Student: The target is a Clr5 domain-containing protein from Xylariales: MGKKSKKKDRKEGKGNEGQPSQSAKASPAIVRDWEEYFRVGDMQDWQRLMDDLGFDERFNSKTQCRKALKKVWVNIHDFLAAVKVGERPYRFRSEFELAEYTRSTHKIYPRKRLKKGSPLCSLLANILS

The starting nanobody, numbered sequentially along its chain, is: EVQLVESGGGLVQPGGSLRLSCAASGRPVSSLRMGWFRQAPGQEREFVALIRPRGGFTDYSDSAKGRFTISRDNAKNTVYLQMNSLKPEDTGVYFCAARGRQESTKDYWGQGTQVTVSS

The predicted pose of the binder on its target:
């Protein structure tokens, strides 16, 4: 069989193993899945996120997007799973419902992995605030 | 309102190709999130491909990746599904769909077009 895949990014070779630091371990799958989904985070990526969340309007700035996200309650795991299969993501009716669901299912996004300016800063704040 | 009409289905041998068309009316396809779904007898409807409004980002199911391509022609207000390397497992009724407005839970669906892959 052949092919893996891997080989084309042989820059690290296999021997990189690096210095094993616990903080240098591979990111959780949900973090990698989100980063793959959101890509570089330019305005087109923001508009794609808003479209996937069910907004029908065009957004002209990231600030406009962030304001609209203030009343959006979605679980990040379920959002990404729905988008992958072309389904409409479920939006909870309230911050409380989302928090209860997230706790009972353990479908958590680690807040320490948030990047500054990310839409996750808005979406995860809805769970805690 | 959006109306969707599929065409281009038919009988084809394994390894063959078909191009499905979805002609839309009511709204420009460039403003719609549109997709293709399929349903085999006795099975649940399953996602095949989608194309998003404006920037046109696409996604595919695992079974479609590498073989199928969704595209649109804004002048003809039509979305296409090019299907290559067809397999018997691709047999089913193919539906075009468009997402409704944010405040509505309704999506718009076409009547479907039959694709049969058989040897």
């Amino acid at each position: 069989m052949g092919k893996k895949s891997k080989k084309k990014d042989r820059k690290e070779g296999k021997g990189n193993e690096g210095q094993p630091s616990q903080s240098a371990k591979a990111s959780p799958a949900i973090v990698r899945d989100w980063e793959e989904y959101f890509r570089v985070g330019d305005m087109q990526d923001w508009q794609r996120l808003m479209d996937d969340l069910g907004f029908d309007e065009r957004f002209n700035s990231k600030t406009q997007c962030r304001k609209a996200l203030k009343k959006v309650w979605v679980n990040i795991h379920d959002f990404l799973a729905a988008v992958k299969v072309g389904e409409r993501p479920y939006r909870f009716r309230s911050e409380f419902e989302l928090a209860e669901y997230t706790r009972s299912t353990h479908k958590i996004y680690p807040r320490k992995r948030l990047k500054k300016g990310s839409p996750l800063c808005s979406l995860l704040a809805n769970i805690l605030s | 309102e959006v109306q969707l009409v599929e065409s281009g289905g038919g009988l084809v041998q394994p390894g063959g190709s078909l191009r499905l068309s979805c002609a839309a009316s009511g709204r420009p396809v460039s403003s719609l999130r549109m997709g293709w779904f399929r349903q085999a007898p006795g099975q649940e409807r399953e996602f095949v491909a989608l194309i998003r409004p404006r920037g046109g980002f696409t996604d595919y199911s695992d079974s479609a990746k590498g073989r199928f391509t969704i595209s649109r022609d804004n002048a003809k207000n039509t979305v296409y599904l090019q299907m290559n390397s067809l397999k018997p497992e691709d047999t089913g009724v193919y539906f075009c769909a468009a997402r409704g407005r944010q405040e509505s839970t309704k999506d718009y669906w076409g009547q479907g077009t039959q694709v049969t892959v058989s040897s």

Tutor: Nothing here is measured; every structure and every effect on binding comes from a prediction model.

Student: The first step pairs R101N with K106Y in the binder's CDR3. I'm tempted to drop it. Would that mean missing a better binder?

Tutor: Yes, keep it; it is predicted to bind better and becomes the reference, the design to beat. Position 101 only grazes target Asp56 before and after, while 106 moves from brushing target Arg88 to brushing Gly86. Elsewhere, binder Arg33 and Arg99 gain salt bridges to target Asp51. Arg99 also leaves the like-charged target Arg88, though binder Asp107 loses its bridge there. Better charge pairing may explain the gain, but neither replacement can take sole credit.

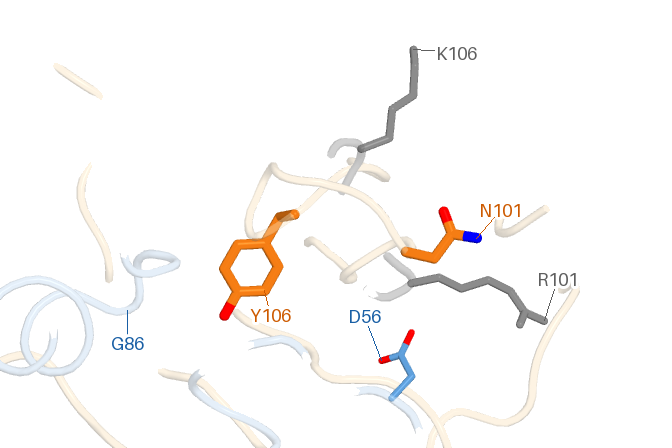
R101N and K106Y near Asp56 and Gly86, with old side chains gray, new ones orange and target residues blue. Only one of the repeated predictions is pictured each time, with dashes for its possible hydrogen bonds; the text follows the consensus of the predictions, so the two can differ.

Student: Does a variant with G55S in CDR2, plus Q102S and S104G in CDR3, retain less affinity than the reference?

Tutor: Yes, far less by prediction, and it cannot be placed reliably on the target. In the reference, Gln102 hydrogen-bonds through its backbone to target Arg88, Ser104 skims that residue, and Gly55 has no stable contact. This step cannot separate their effects.

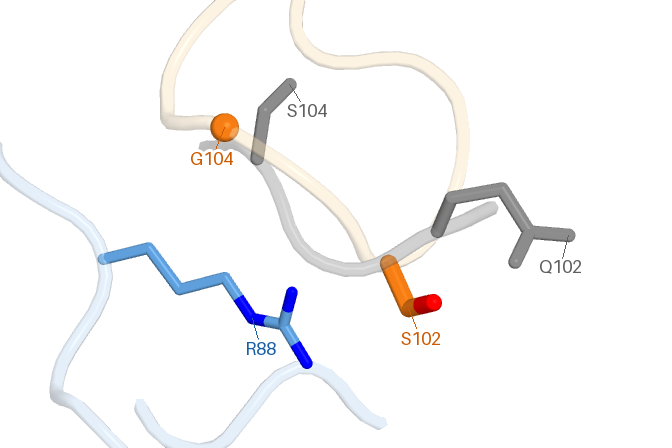
Q102S and S104G beside target Arg88.

Student: Does G55S alone leave affinity intact?

Tutor: No, predicted affinity drops sharply, again without a dependable pose. Contacts don't explain it, since Gly55 has no steady partner. Glycine allows backbone angles that other residues find costly, so CDR2 may need it to turn. This replacement could account for the previous loss by itself.

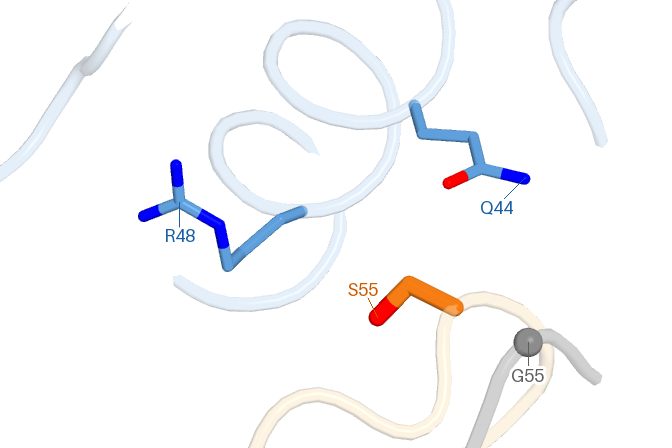
G55S, shown with target Gln44 and Arg48.

Student: With D59R in CDR2 and S104P and Y106R in CDR3, is binding tightened or loosened?

Tutor: Greatly loosened, by the look of the prediction, which settles on no clear pose. The original residues only brush the target: Asp59 at Val83, Ser104 at Arg88, Tyr106 at Gly86. Added arginines might be repelled by target Lys84 and Arg88, and proline might distort CDR3.

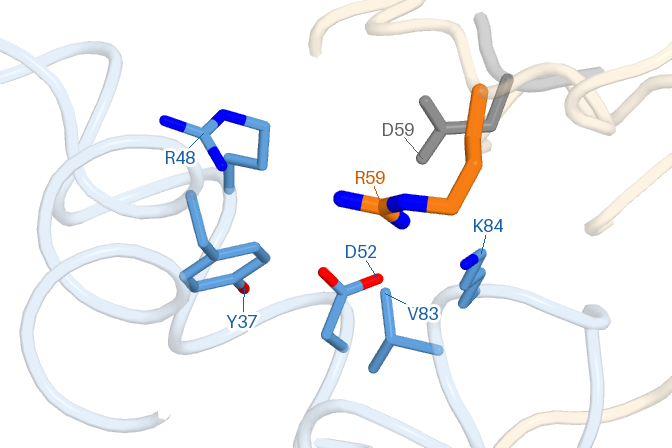
D59R, shown with target Tyr37, Arg48, Asp52, Val83 and Lys84.

Student: Would dropping R54S, in CDR2, mean missing a better binder?

Tutor: No, drop it; predicted binding declines. Arg54 hydrogen-bonds to the backbone of target Asp56, whereas serine merely grazes Asp51 and Arg58. The binder shifts, and its Arg33, Arg52 and Pro53 all lose contact with Asp51, although framework Phe47 picks up target Lys84. Arginine's reach and charge seem to hold CDR2 against this acidic patch.

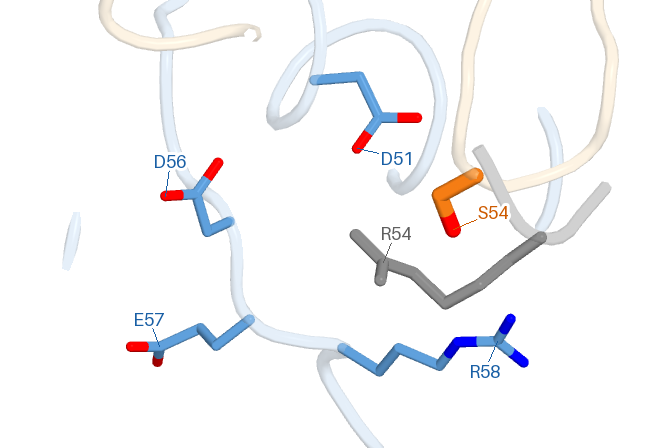
R54S among target Asp51, Asp56, Glu57 and Arg58.

Student: Does the variant combining F57V, T105D and Y106R retain less affinity?

Tutor: Yes, it is expected to retain less, and its placement is uncertain. In CDR2, Phe57 lies against target Gln44 and Arg48, a surface valine would cover less well. In CDR3, Thr105 rests on target Glu87 and Arg88 and bonds to the latter's backbone, so aspartate would bring negative charge near Glu87. Either could hurt, as could losing Tyr106.

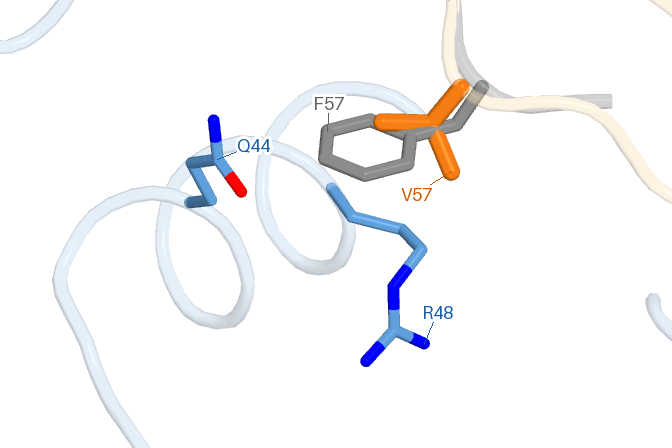
F57V next to target Gln44 and Arg48.

Student: Do Q102S, S104G and D107N, all in CDR3, leave affinity intact?

Tutor: Predicted affinity actually increases, by a wide margin, making this the reference. Ser102 keeps the backbone bond to target Arg88 and adds hydrogen bonds to Asp56, which a small polar side chain may approach more easily. Gly104 still skims Arg88, and position 107 has no steady contact either way. Binder Arg54 gains a salt bridge to target Asp51 as Arg33, Arg52 and Pro53 let go of it, and Leu50 meets target Gly86. The credit is shared, but the result reinforces G55S as the problem in the second step.

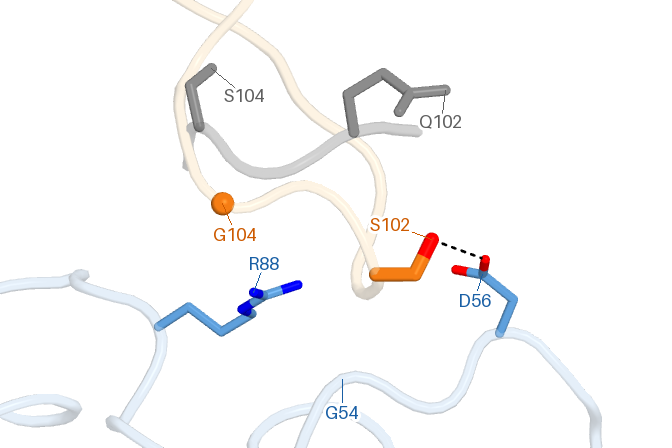
Q102S and S104G with target Gly54, Asp56 and Arg88, the old binder laid onto the new pose.

Student: With R33V, R54E and N101A, one in each CDR, is binding tightened or loosened?

Tutor: Much loosened in the model, and the binder shifts. Val33 and Glu54 have no steady contacts, where the arginines bridged to target Asp52 and Asp51, respectively. Asn101 hydrogen-bonds to target Asp51 and the Phe55 backbone in the reference; alanine gives that up and makes a backbone bond to Arg88. Glutamate probably suits the acidic patch poorly, though its effect isn't isolated.

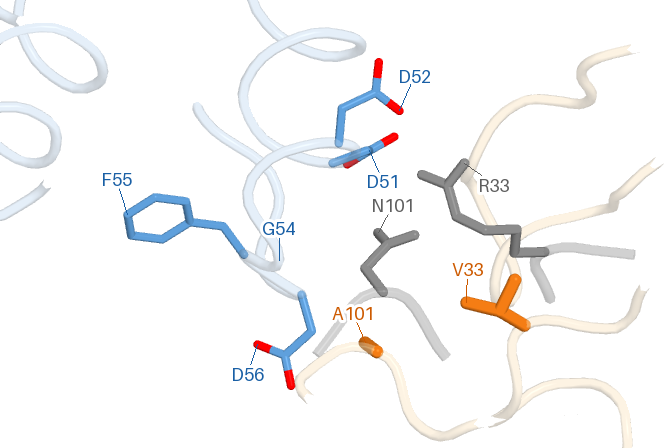
N101A and R33V with target Asp51, Asp52, Gly54, Phe55 and Asp56.

Student: I'm inclined to leave out R54N with N101V. Would I miss a better binder?

Tutor: No; predicted binding falls steeply, and no trustworthy pose emerges. Asparagine lacks the charge for Arg54's salt bridge, and valine lacks Asn101's hydrogen-bonding amide. Both original side chains engage target Asp51, so the pair plausibly strips that aspartate of its partners.

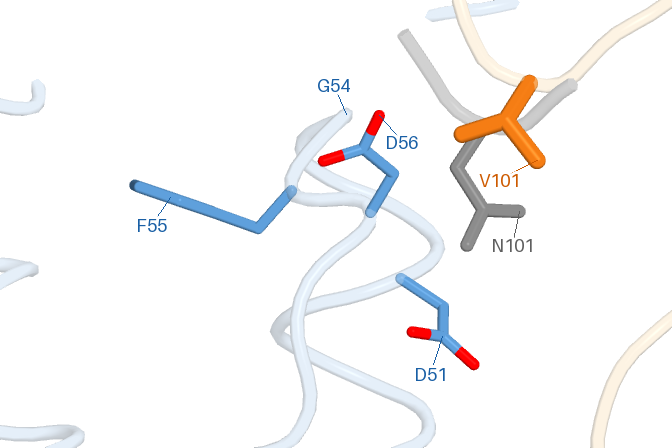
N101V beside target Asp51, Gly54, Phe55 and Asp56.

Student: Does the variant with R33Y, F57Y and R99W retain less affinity?

Tutor: No, it is predicted to retain about the same, so the reference stays. Tyr33 trades the salt bridge to target Asp52 for hydrogen bonds there and to the Asp51 backbone. Tyr57 still leans on target Arg39 and Arg48 and bonds to Gln44 and Asp45. Trp99 keeps the bond to the target's Gly86 backbone and covers Gly86 through Arg88. However, binder Asn101 loses Asp51, so gains and losses may cancel.

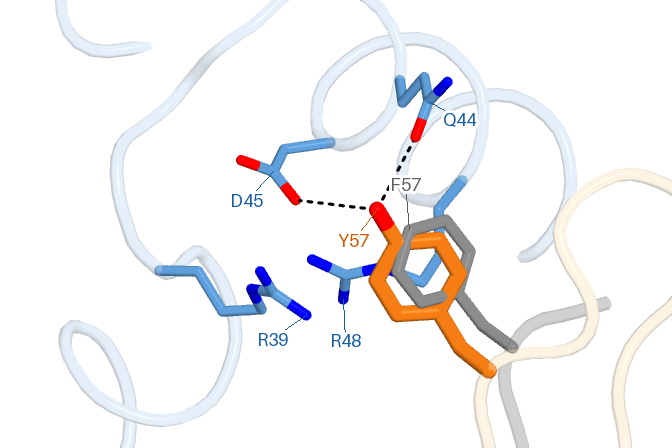
F57Y among target Arg39, Gln44, Asp45 and Arg48.

Student: Does R33T, in CDR1, leave affinity intact?

Tutor: It actually increases in the prediction, and this becomes the reference. Threonine gives up the salt bridge to target Asp52 and only brushes Gly86. Meanwhile, binder Arg52 gains a hydrogen bond to the target's Val83 backbone, Leu50 moves from Gly86 onto Val85, and Arg54 nestles against Asp51. Since Arg52 already pairs with Asp52, Arg33 may be redundant, and a shorter side chain may let CDR2 settle.

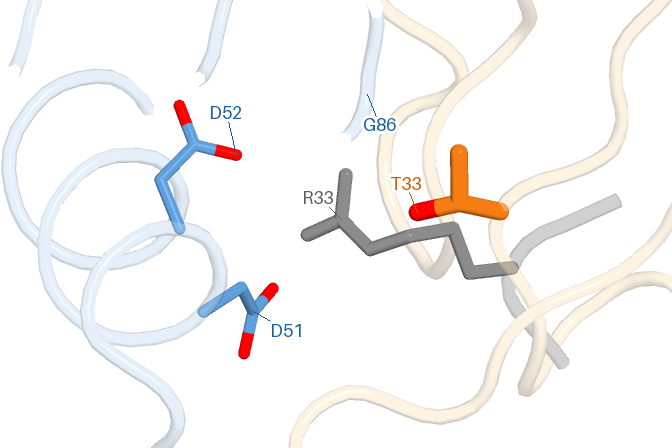
R33T with target Asp51, Asp52 and Gly86.

Student: With L50P and R52K in CDR2, is binding tightened or loosened?

Tutor: Substantially loosened, going by the prediction. Pro50 loses leucine's hydrophobic contact with target Val85. Lys52 preserves the salt bridge to target Asp52, but not arginine's packing against Arg48 and Asp52 or its bond to the Val83 backbone. Binder Phe57 also leaves target Arg39 and Gln44. Charge alone may be insufficient at 52, though proline could equally be disturbing the strand.

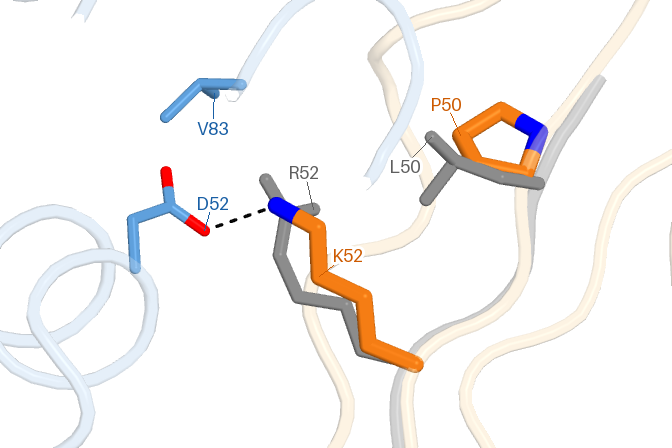
R52K and L50P with target Asp52 and Val83, the old binder laid onto the new pose.

Student: Suppose I discard the combination of L50A, G104D and Y106V. Am I losing a better binder?

Tutor: No; it is expected to bind far worse, with no convincing pose. In the reference, Leu50 and Tyr106 both press on target Val85, Tyr106 also bonds to its backbone, and Gly104 pairs backbone to backbone with target Arg88. Smaller side chains probably uncover Val85, and aspartate may strain the loop.

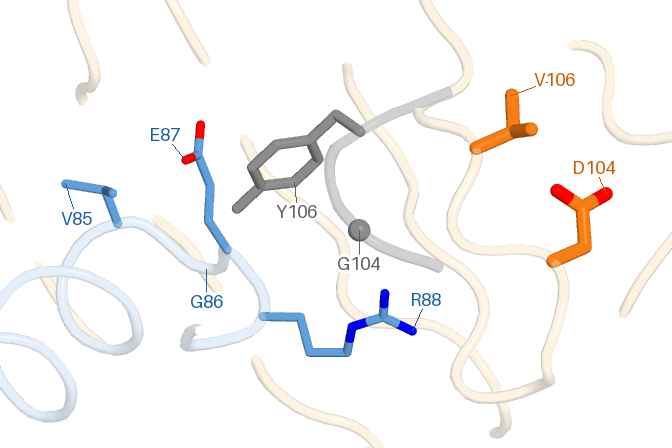
Y106V and G104D with target Val85, Gly86, Glu87 and Arg88, the variant laid onto the earlier design's pose.

Student: Does a variant carrying P53Q, R99Y and E103R retain less affinity?

Tutor: Yes, much less by prediction, and its position is unresolved. Pro53 sits against target Asp51 and may stiffen CDR2. Arg99 lies along target Gly86, Glu87 and Arg88, bonding to the Gly86 backbone. Glu103 just touches Arg88, where arginine would meet a like charge. Tryptophan was tolerated at 99 in another combination, so I wouldn't single out the aromatic ring.

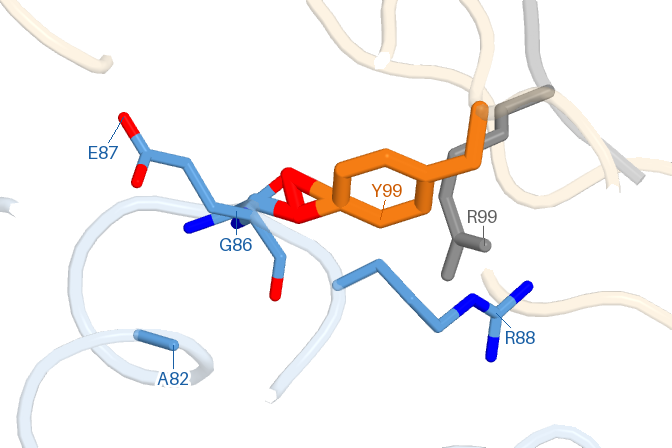
R99Y with target Ala82, Gly86, Glu87 and Arg88.

Student: Is affinity left intact by E103Y alone?

Tutor: No, computed affinity drops heavily, with no reliable pose. Glu103's faint contact with target Arg88 doesn't explain so large a loss. Its negative charge may help near that arginine, or it may support CDR3's shape. Either idea would also fit the loss with E103R.

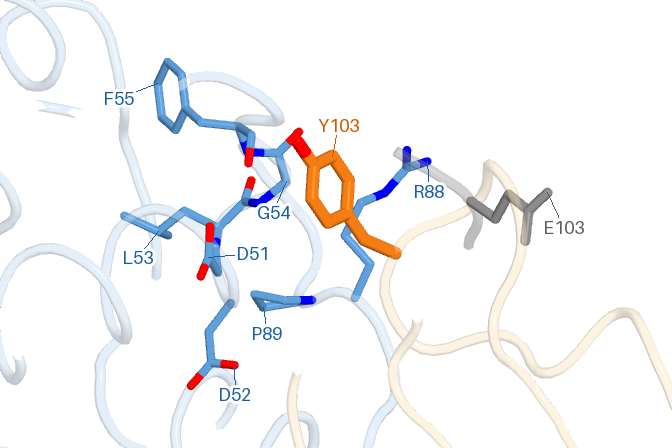
E103Y with target Asp51 through Phe55, Arg88 and Pro89, the variant laid onto the earlier design's pose.

Student: With D59Y and G104A, is binding tightened or loosened?

Tutor: Considerably loosened, as modelled. Asp59 only skims target Val83 and Lys84, whereas tyrosine lies against Tyr37 and Lys84, and Ala104 keeps the backbone bond to Arg88. But binder Arg52 loses its packing on target Asp52, Arg54 its bond to the Glu57 backbone, and Phe57 its contact with Gln44. The new ring may pry CDR2 away, though alanine could contribute.

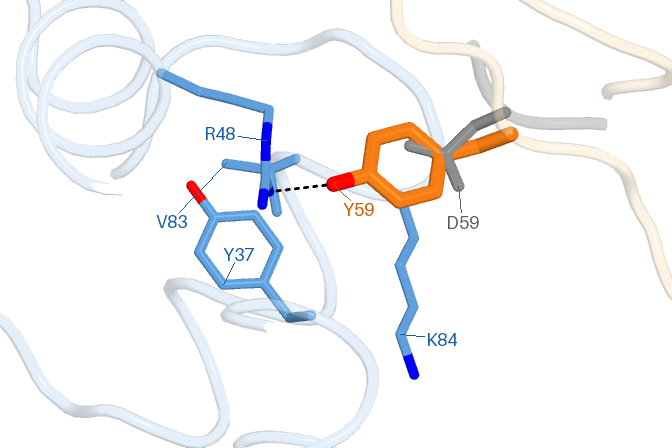
D59Y with target Tyr37, Arg48, Val83 and Lys84.

Student: If I drop F57L with E103Y, do I miss a better binder?

Tutor: No; predicted binding declines sharply, and the pose is in doubt. Leucine would offer less flat surface than Phe57 presents to target Arg39, Gln44 and Arg48. But E103Y alone does similar damage, so this says little about leucine.

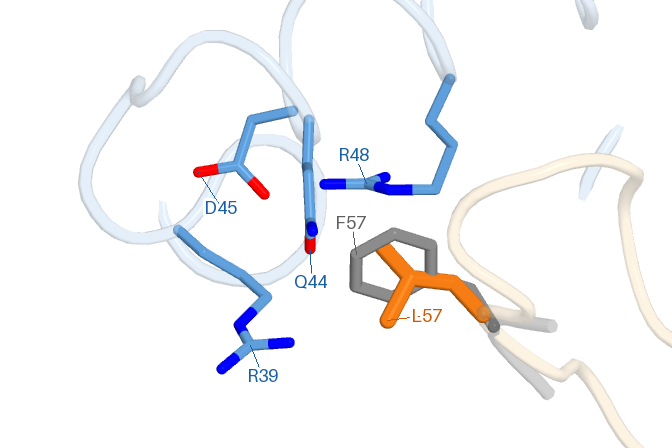
F57L among target Arg39, Gln44, Asp45 and Arg48.

Student: Which design comes out best overall?

Tutor: The one carrying R33T, R101N, Q102S, S104G, K106Y and D107N. It has a confidently modelled interface and is predicted to bind far better than the start: EVQLVESGGGLVQPGGSLRLSCAASGRPVSSLTMGWFRQAPGQEREFVALIRPRGGFTDYSDSAKGRFTISRDNAKNTVYLQMNSLKPEDTGVYFCAARGNSEGTYNYWGQGTQVTVSS

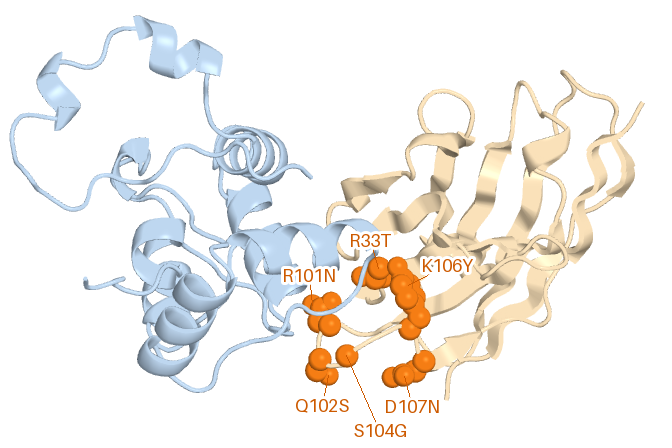
The final complex, target pale blue and binder pale orange, with side chains that differ from the start as orange spheres.

Student: So what does this target want from a binder?

Tutor: The predictions favor long, positive side chains at its helical aspartates: binder Arg52 for Asp52 and Arg54 for Asp51, with Asn101's amide also bonding to Asp51. They favor an aromatic ring at 57 against target Arg39, Gln44 and Arg48, and hydrophobic cover for Val85 from binder Phe47, Leu50 and Tyr106. The target's Gly86 to Arg88 loop takes hydrogen bonds from binder Arg99, Thr105 and the backbones of the small Ser102 and Gly104. At 33, threonine does better than arginine.

The clearest things to avoid are serine at binder 54 or 55 and tyrosine at 103, each predicted to weaken binding alone. Bulk at 59 and shrinking the side chains around target Val85 also look unfavorable, though only in combinations. Keep Gly55 and Glu103, which seem to matter despite hardly meeting the target.